Biochemist: The target is a VOC domain-containing protein: MNPVIHFEMPYEDRERMAAFYRSAFGWQTQMLGPEMGNYVLATTTETETGDRGPTQPGAINGGFYGKHPDWPAQHPSVVIGVDDIRAAMEKVSASGGQVLGEPMEIPGVGHYVSFMDPEGNRVSMLQPLPRG

The starting nanobody is: QVQLQESGGGLVQAGGSLRLSCAASGSKYVPYYSGWYRQAPGKQRELLASINVLDKTKYADSVKDRFTISRDNAKNTVYLQINSLKPEDTAVYYCNSIYSPSPFYAEEYWGQGTQVTVSS

Structural biologist: All structures and binding effects here are predictions from modelled interfaces, not measurements.

Biochemist: What happens with Y99S, S100H and P101D in the binder's CDR3?

Structural biologist: Y99 touches target G101, S100 hydrogen-bonds to the target backbone at L100 and E102, and P101 rests against target W71, L100 and S114. The design ranks lower than the start and has no reliable placement. One possible cost is putting a charge against tryptophan and leucine.

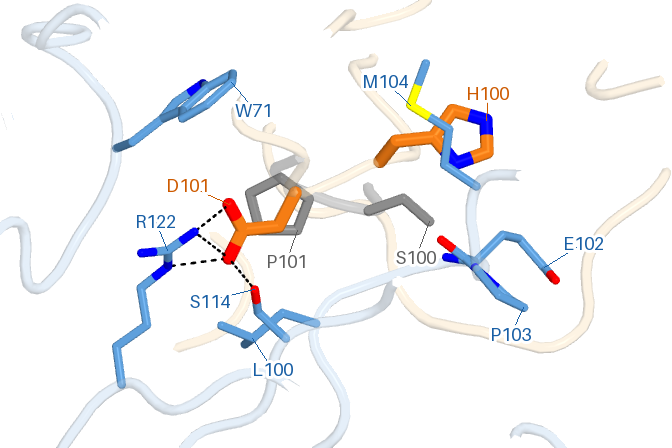
P101D and S100H near target W71, L100 and S114, with old side chains gray, new ones orange and target residues blue. Here and below, any dashes link polar atoms that lie close in one sampled model; some don't hold up in repeat predictions, and the text doesn't count them.

Biochemist: What about P101D with Y33N and N52I?

Structural biologist: Y33 in CDR1 meets target D70, and N52 in CDR2 meets target P72. This also scores below the start, with its contacts uncertain. The shared P101D is a suspect, though neither design isolates it.

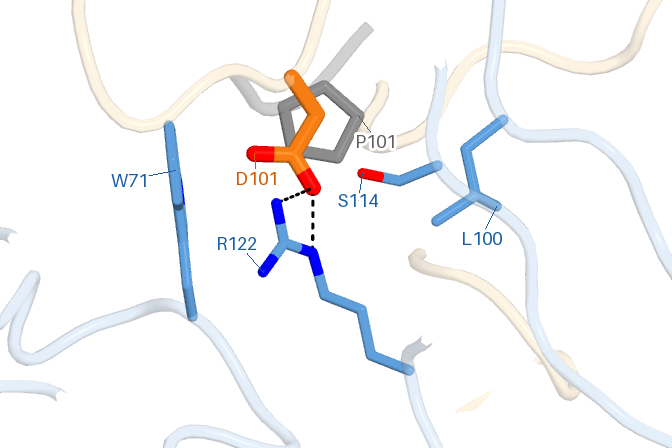
P101D beside target W71, L100, S114 and R122.

Biochemist: And V53R with L54I, in CDR2?

Structural biologist: Both original residues touch target M116, and V53 also reaches target L100. The pair is predicted to be deleterious. No dependable pose emerges, but arginine may be ill suited to that hydrophobic patch.

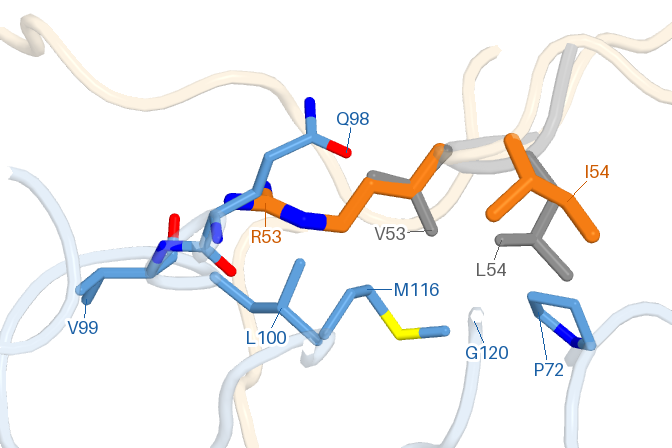
V53R and L54I laid onto the earlier pose, near target L100 and M116.

Biochemist: What does Y29L do alone?

Structural biologist: This CDR1 tyrosine lies across target M89, V99, G101 and E102. With leucine, the nanobody is predicted to bind worse, and its position becomes uncertain. Hydrophobicity alone seems insufficient here; the broad ring or its hydroxyl may matter.

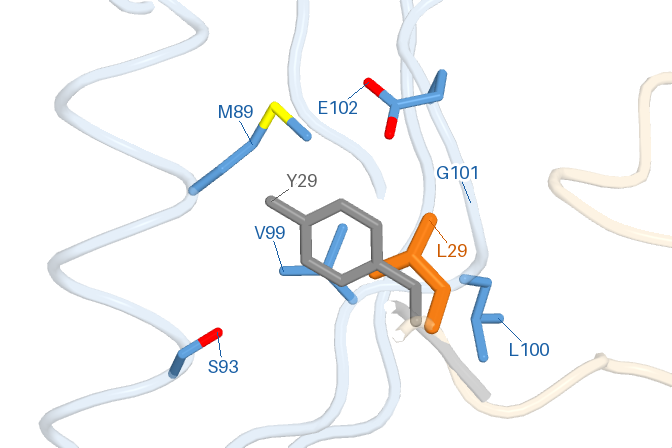
Y29L laid onto the earlier pose, near target M89, V99 and E102.

Biochemist: How about Y29K with V53I?

Structural biologist: These replace the same tyrosine and the valine against target L100 and M116. The design ranks below the start, without a trustworthy pose. A flexible, charged lysine probably substitutes poorly for the ring, although V53I may contribute.

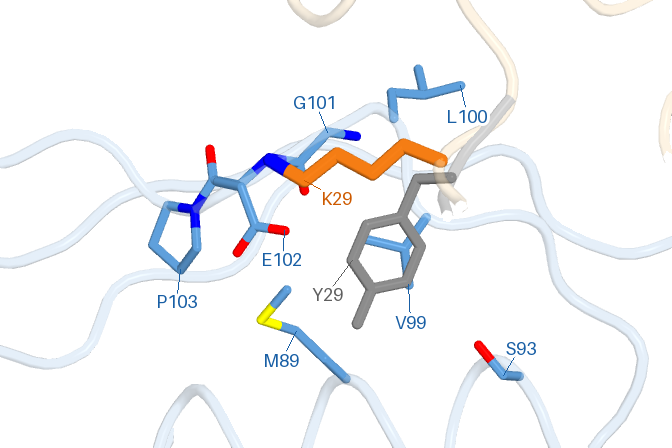
Y29K laid onto the earlier pose, near target M89, V99 and E102.

Biochemist: What if CDR3 takes I98F, S102F and F104Y?

Structural biologist: I98 grazes target W71, S102 contacts target M104 and Y112, and F104 sits among target M36, Y39 and I106. The combination scores below the start. Every side chain grows, so crowding is plausible, but the modelled arrangement is too uncertain to show it.

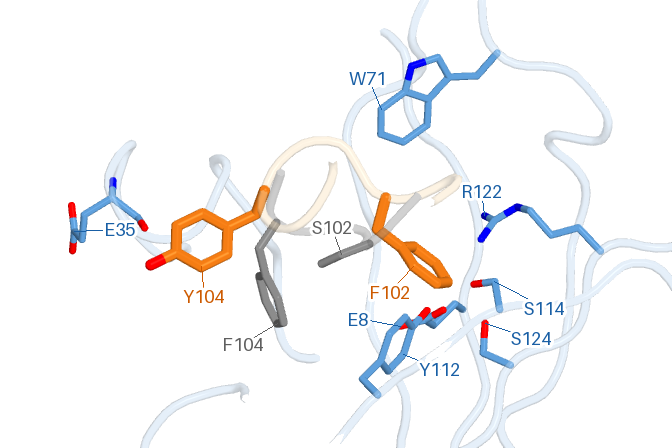
F104Y and S102F laid onto the earlier pose, near target E35, W71 and Y112.

Biochemist: And L54Y, S100N and P103Q?

Structural biologist: L54 touches target M116, S100 bonds to the target backbone, and P103 in CDR3 leans on target Y39, Y65 and Y112. Together they are predicted to be neutral, so none is kept. Y54 gains contacts, including a hydrogen bond to the backbone of target G120, while N100 loses the bond to target E102 and Q103 retains only target Y65. Gains and losses may cancel.

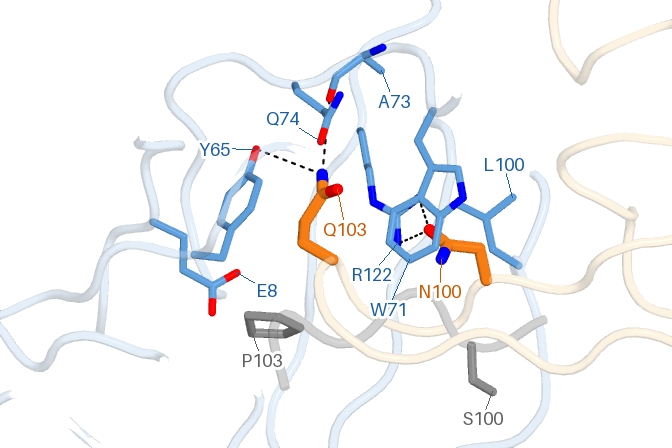
P103Q and S100N near target Y65, W71 and L100.

Biochemist: What comes of Y33G, Y99K and F104D?

Structural biologist: The tyrosines touch target D70 and G101 respectively, and F104 occupies the target's M36 patch. Predicted binding is worse, with no settled placement. Removing these rings, and offering aspartate to a hydrophobic surface, probably sacrifices packing.

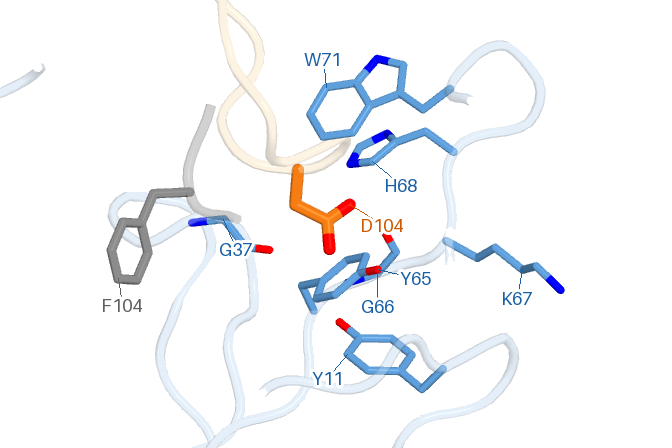
F104D laid onto the earlier pose, near target G37, Y65 and H68.

Biochemist: How do Y29I, Y32Q and L54F fare?

Structural biologist: Y29 covers the target's M89 patch and L54 meets target M116. Y32 in CDR1 contacts target W71, P72, L100 and R122, hydrogen-bonding to the P72 backbone. The design ranks lower, so the start remains the best design so far. The new contacts are unclear, but losing Y29 could be enough, as with Y29L.

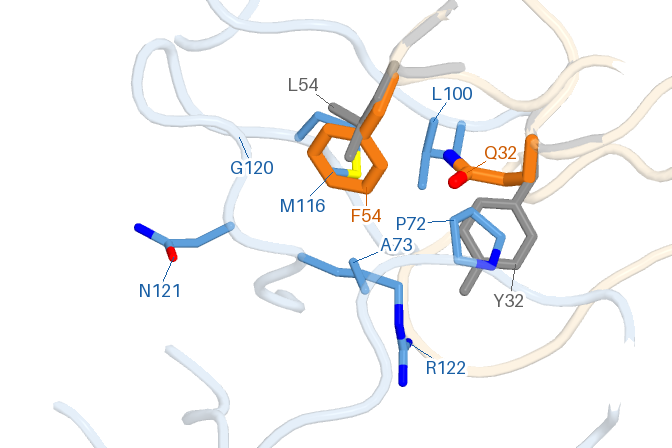
L54F and Y32Q laid onto the earlier pose, near target P72, M116 and R122.

Biochemist: What about Y32N, Y33R and I98E?

Structural biologist: Y32 lies against target W71 and P72, Y33 touches target D70, and I98 only brushes W71. This scores far above the start, and all three mutations carry forward. E98 now presses against target W71 and hydrogen-bonds to it, N32 makes only light contact, and R33 has no steady partner. Binder V53 and R71 gain hydrogen bonds to target Q98, though some CDR3 contacts go. A carboxylate suits tryptophan's ring NH, and a smaller residue 32 may let the loops settle, but no mutation can be credited alone.

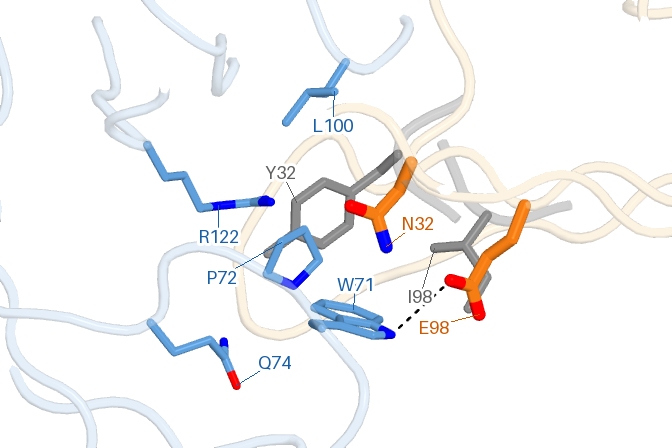
Y32N and I98E near target W71, P72 and R122.

Biochemist: From there, what do V30Y, P101D and P103K do?

Structural biologist: V30 in CDR1 pairs backbones with target V99, P101 does so with target S114, and P103 touches target Y65 and Y112. The design ranks below the best design so far. K103 forms a salt bridge with target E8 but approaches the positive target R122. Backbone pairing disappears between binder residue 101 and target S114, and between binder S100 and target L100. Those losses and the repulsion may outweigh the salt bridge.

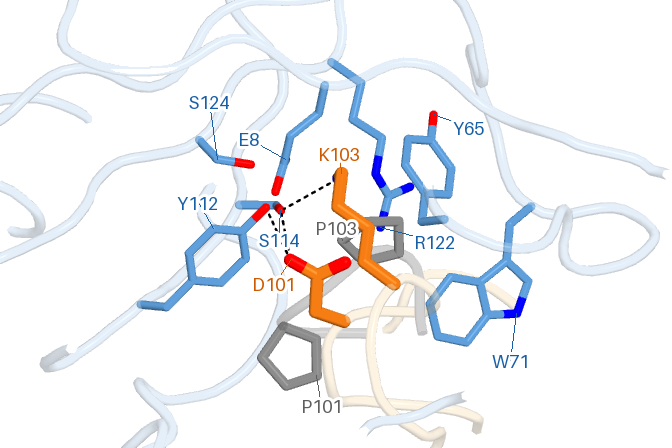
P103K and P101D near target E8, S114 and R122.

Biochemist: And Y29R, N52Q and A106L?

Structural biologist: Y29 lies over target M89 and V99, N52 skims target P72, and A106 in CDR3 abuts target W71. These are predicted to destabilize the complex greatly, leaving no credible pose. Loss of the tyrosine is again a likely factor, and leucine might crowd W71.

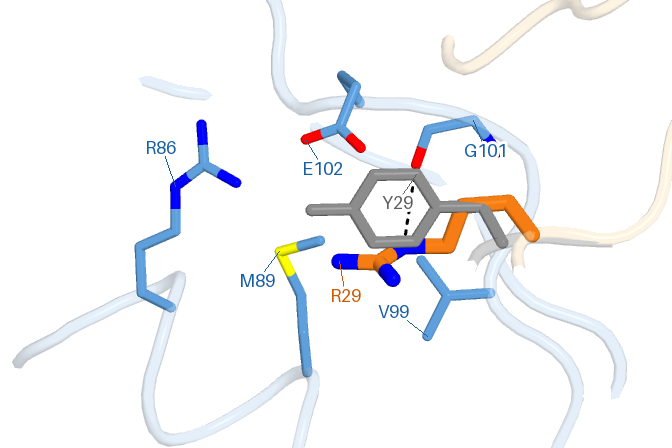
Y29R near target R86, M89 and E102.

Biochemist: What happens with N32V and P103T?

Structural biologist: N32 lightly contacts target W71, P72, L100 and R122, while P103 rests on target Y65 and Y112. The pair is predicted to be beneficial, and both are kept. V32 settles against target W71, while T103 hydrogen-bonds to target E8 and touches Y65 and R122. Valine plausibly suits the tryptophan ring, and threonine reaches E8 without bringing a positive charge near R122. Their separate contributions are unknown.

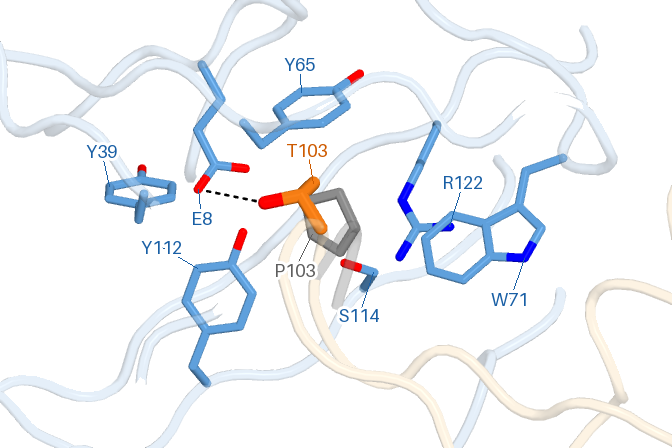
P103T near target E8, Y65 and R122.

Biochemist: How about Y29M, S102Q and T103W on that background?

Structural biologist: Y29 now also hydrogen-bonds to target R86, S102 touches target Y112, and T103 bonds to target E8. The result scores below the best design so far. M29 preserves the packing but loses the R86 bond, Q102 adds target M104, and W103 still bonds to E8. Binder E98 loses packing against target W71, and F104 against target I106, suggesting that the added bulk displaces CDR3.

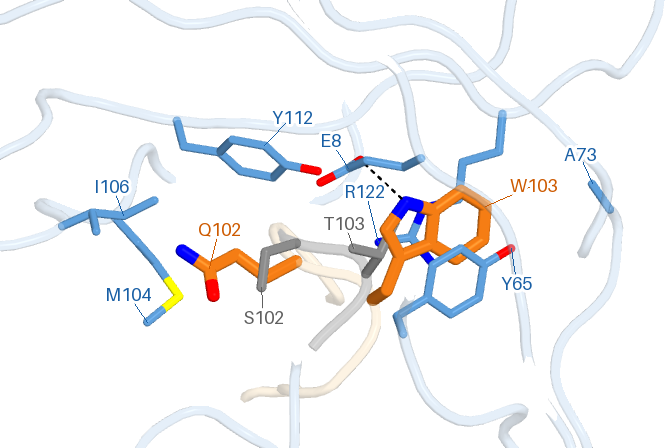
T103W and S102Q near target E8, Y65 and Y112.

Biochemist: What of R33G and Y99R?

Structural biologist: R33 makes only glancing contact with target D70, as Y99 does with target L100. The design is predicted to bind far worse. Neither replacement engages the target much. Binder Y29 loses its bond to target R86 and T103 its contact with target R122, while E98 gains a bond to target H68. These changes don't readily explain so large a drop; the original residues may support loop shape.

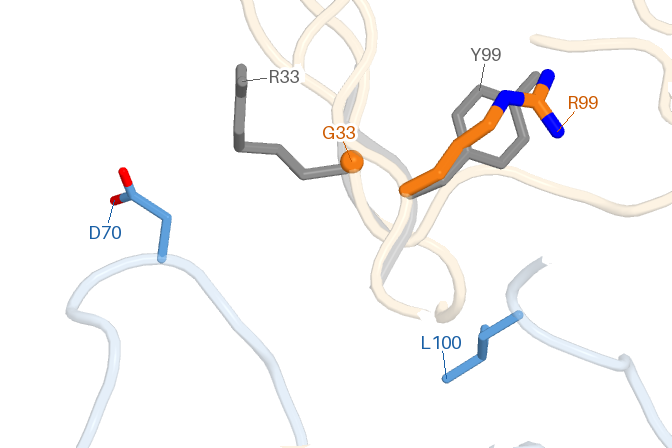
Y99R and R33G near target D70 and L100.

Biochemist: And S100D with Y105F?

Structural biologist: S100 touches target W71, pairs backbones with target L100 and hydrogen-bonds to target R122. Y105, also in CDR3, meets target M104. This pair ranks lower. D100 makes a salt bridge with R122, and F105 spreads onto target E35, M36 and G37. However, the L100 pairing goes, as do the bonds from binder S102 to R122 and from Y29 to target R86. That network may be worth more than the added contacts.

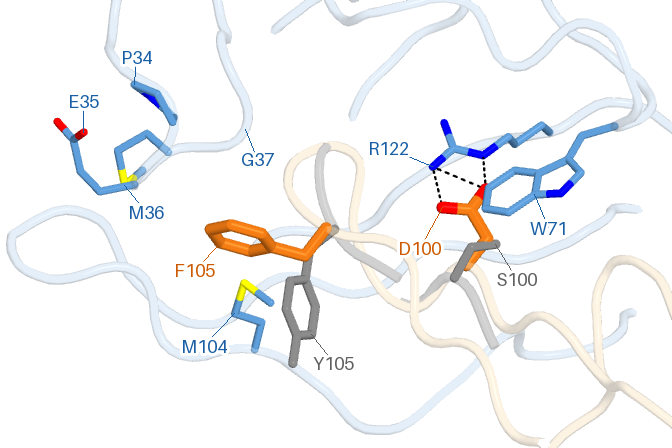
S100D and Y105F near target M36, M104 and R122.

Biochemist: What does T103N do by itself?

Structural biologist: T103 hydrogen-bonds to target E8 and lies against target Y65 and R122. Asparagine scores above it and is kept. N103 hydrogen-bonds to both E8 and R122 while still touching Y65. Its neutral amide can donate to glutamate and accept from arginine, which likely explains the gain.

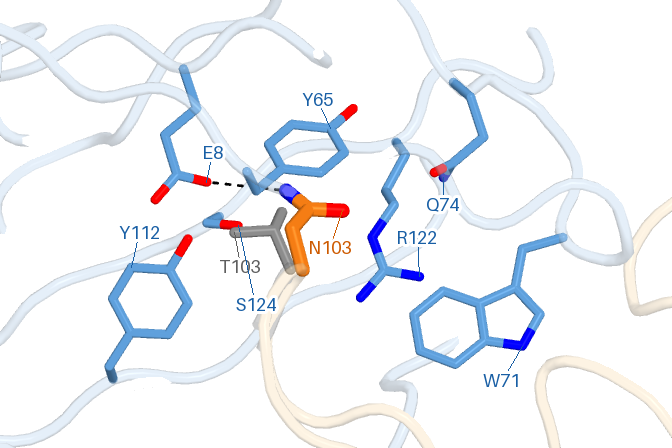
T103N near target E8, Y65 and R122.

Biochemist: What about V32Y, L54Y and P101H?

Structural biologist: V32 touches target W71, L54 contacts target P72, M116 and G120, and P101 pairs backbones with target S114. The set is predicted to be strongly deleterious. Y32 meets target P72 and L100 instead of W71, Y54 loses G120, and H101 only brushes target E102 and Y112. Losing the S114 hydrogen bonds is a plausible cause, though the larger residues at 32 and 54 may contribute.

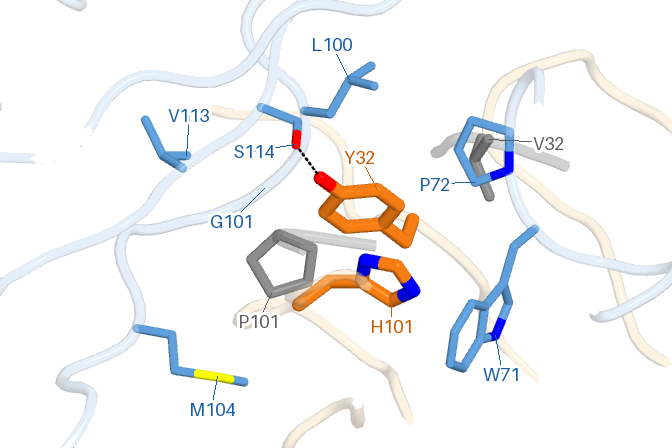
P101H and V32Y near target W71, L100 and S114.

Biochemist: Which design ranks highest overall?

Structural biologist: The one carrying Y32V, Y33R, I98E and P103N relative to the start. It ranks far higher than the starting nanobody, with a confidently predicted interface.

Its sequence is: QVQLQESGGGLVQAGGSLRLSCAASGSKYVPVRSGWYRQAPGKQRELLASINVLDKTKYADSVKDRFTISRDNAKNTVYLQINSLKPEDTAVYYCNSEYSPSNFYAEEYWGQGTQVTVSS

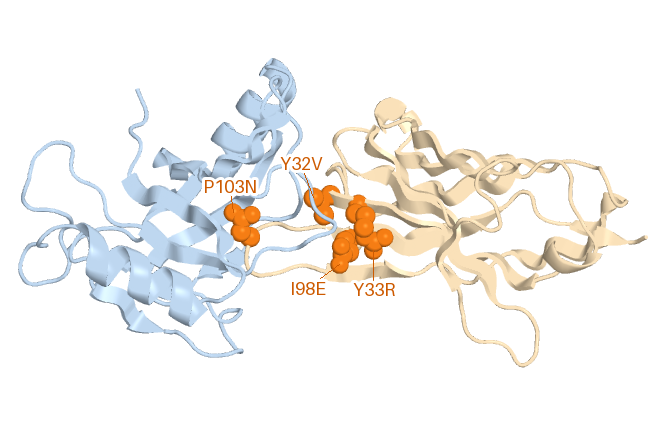
The whole final complex, with the target pale blue, the binder pale orange and side chains that differ from the start as orange spheres.

Biochemist: So what does this target want from a binder?

Structural biologist: The predictions favor tyrosine at binder position 29, covering target M89 and V99 and bonding to R86, and a compact, neutral polar residue at 103, preferably asparagine, linking target E8 and R122. Single mutations support both preferences.

The rest is inferred from combined mutations and contacts. Around target W71, the predictions favor a hydrogen-bond acceptor, binder E98, alongside the small V32 and A106. They favor keeping binder S100 and P101 for backbone pairing with target L100 and S114, and a small S102 beside target Y112. Hydrophobic V53 and L54 suit the target's M116 patch, and aromatic F104 suits target M36, Y39 and I106. Binder R33 and Y99 seem worth retaining despite little direct contact.

Designs tend to rank lower when they put charge on the hydrophobic patches, add bulk at the CDR3 tip, or gain a salt bridge at the expense of backbone hydrogen bonds.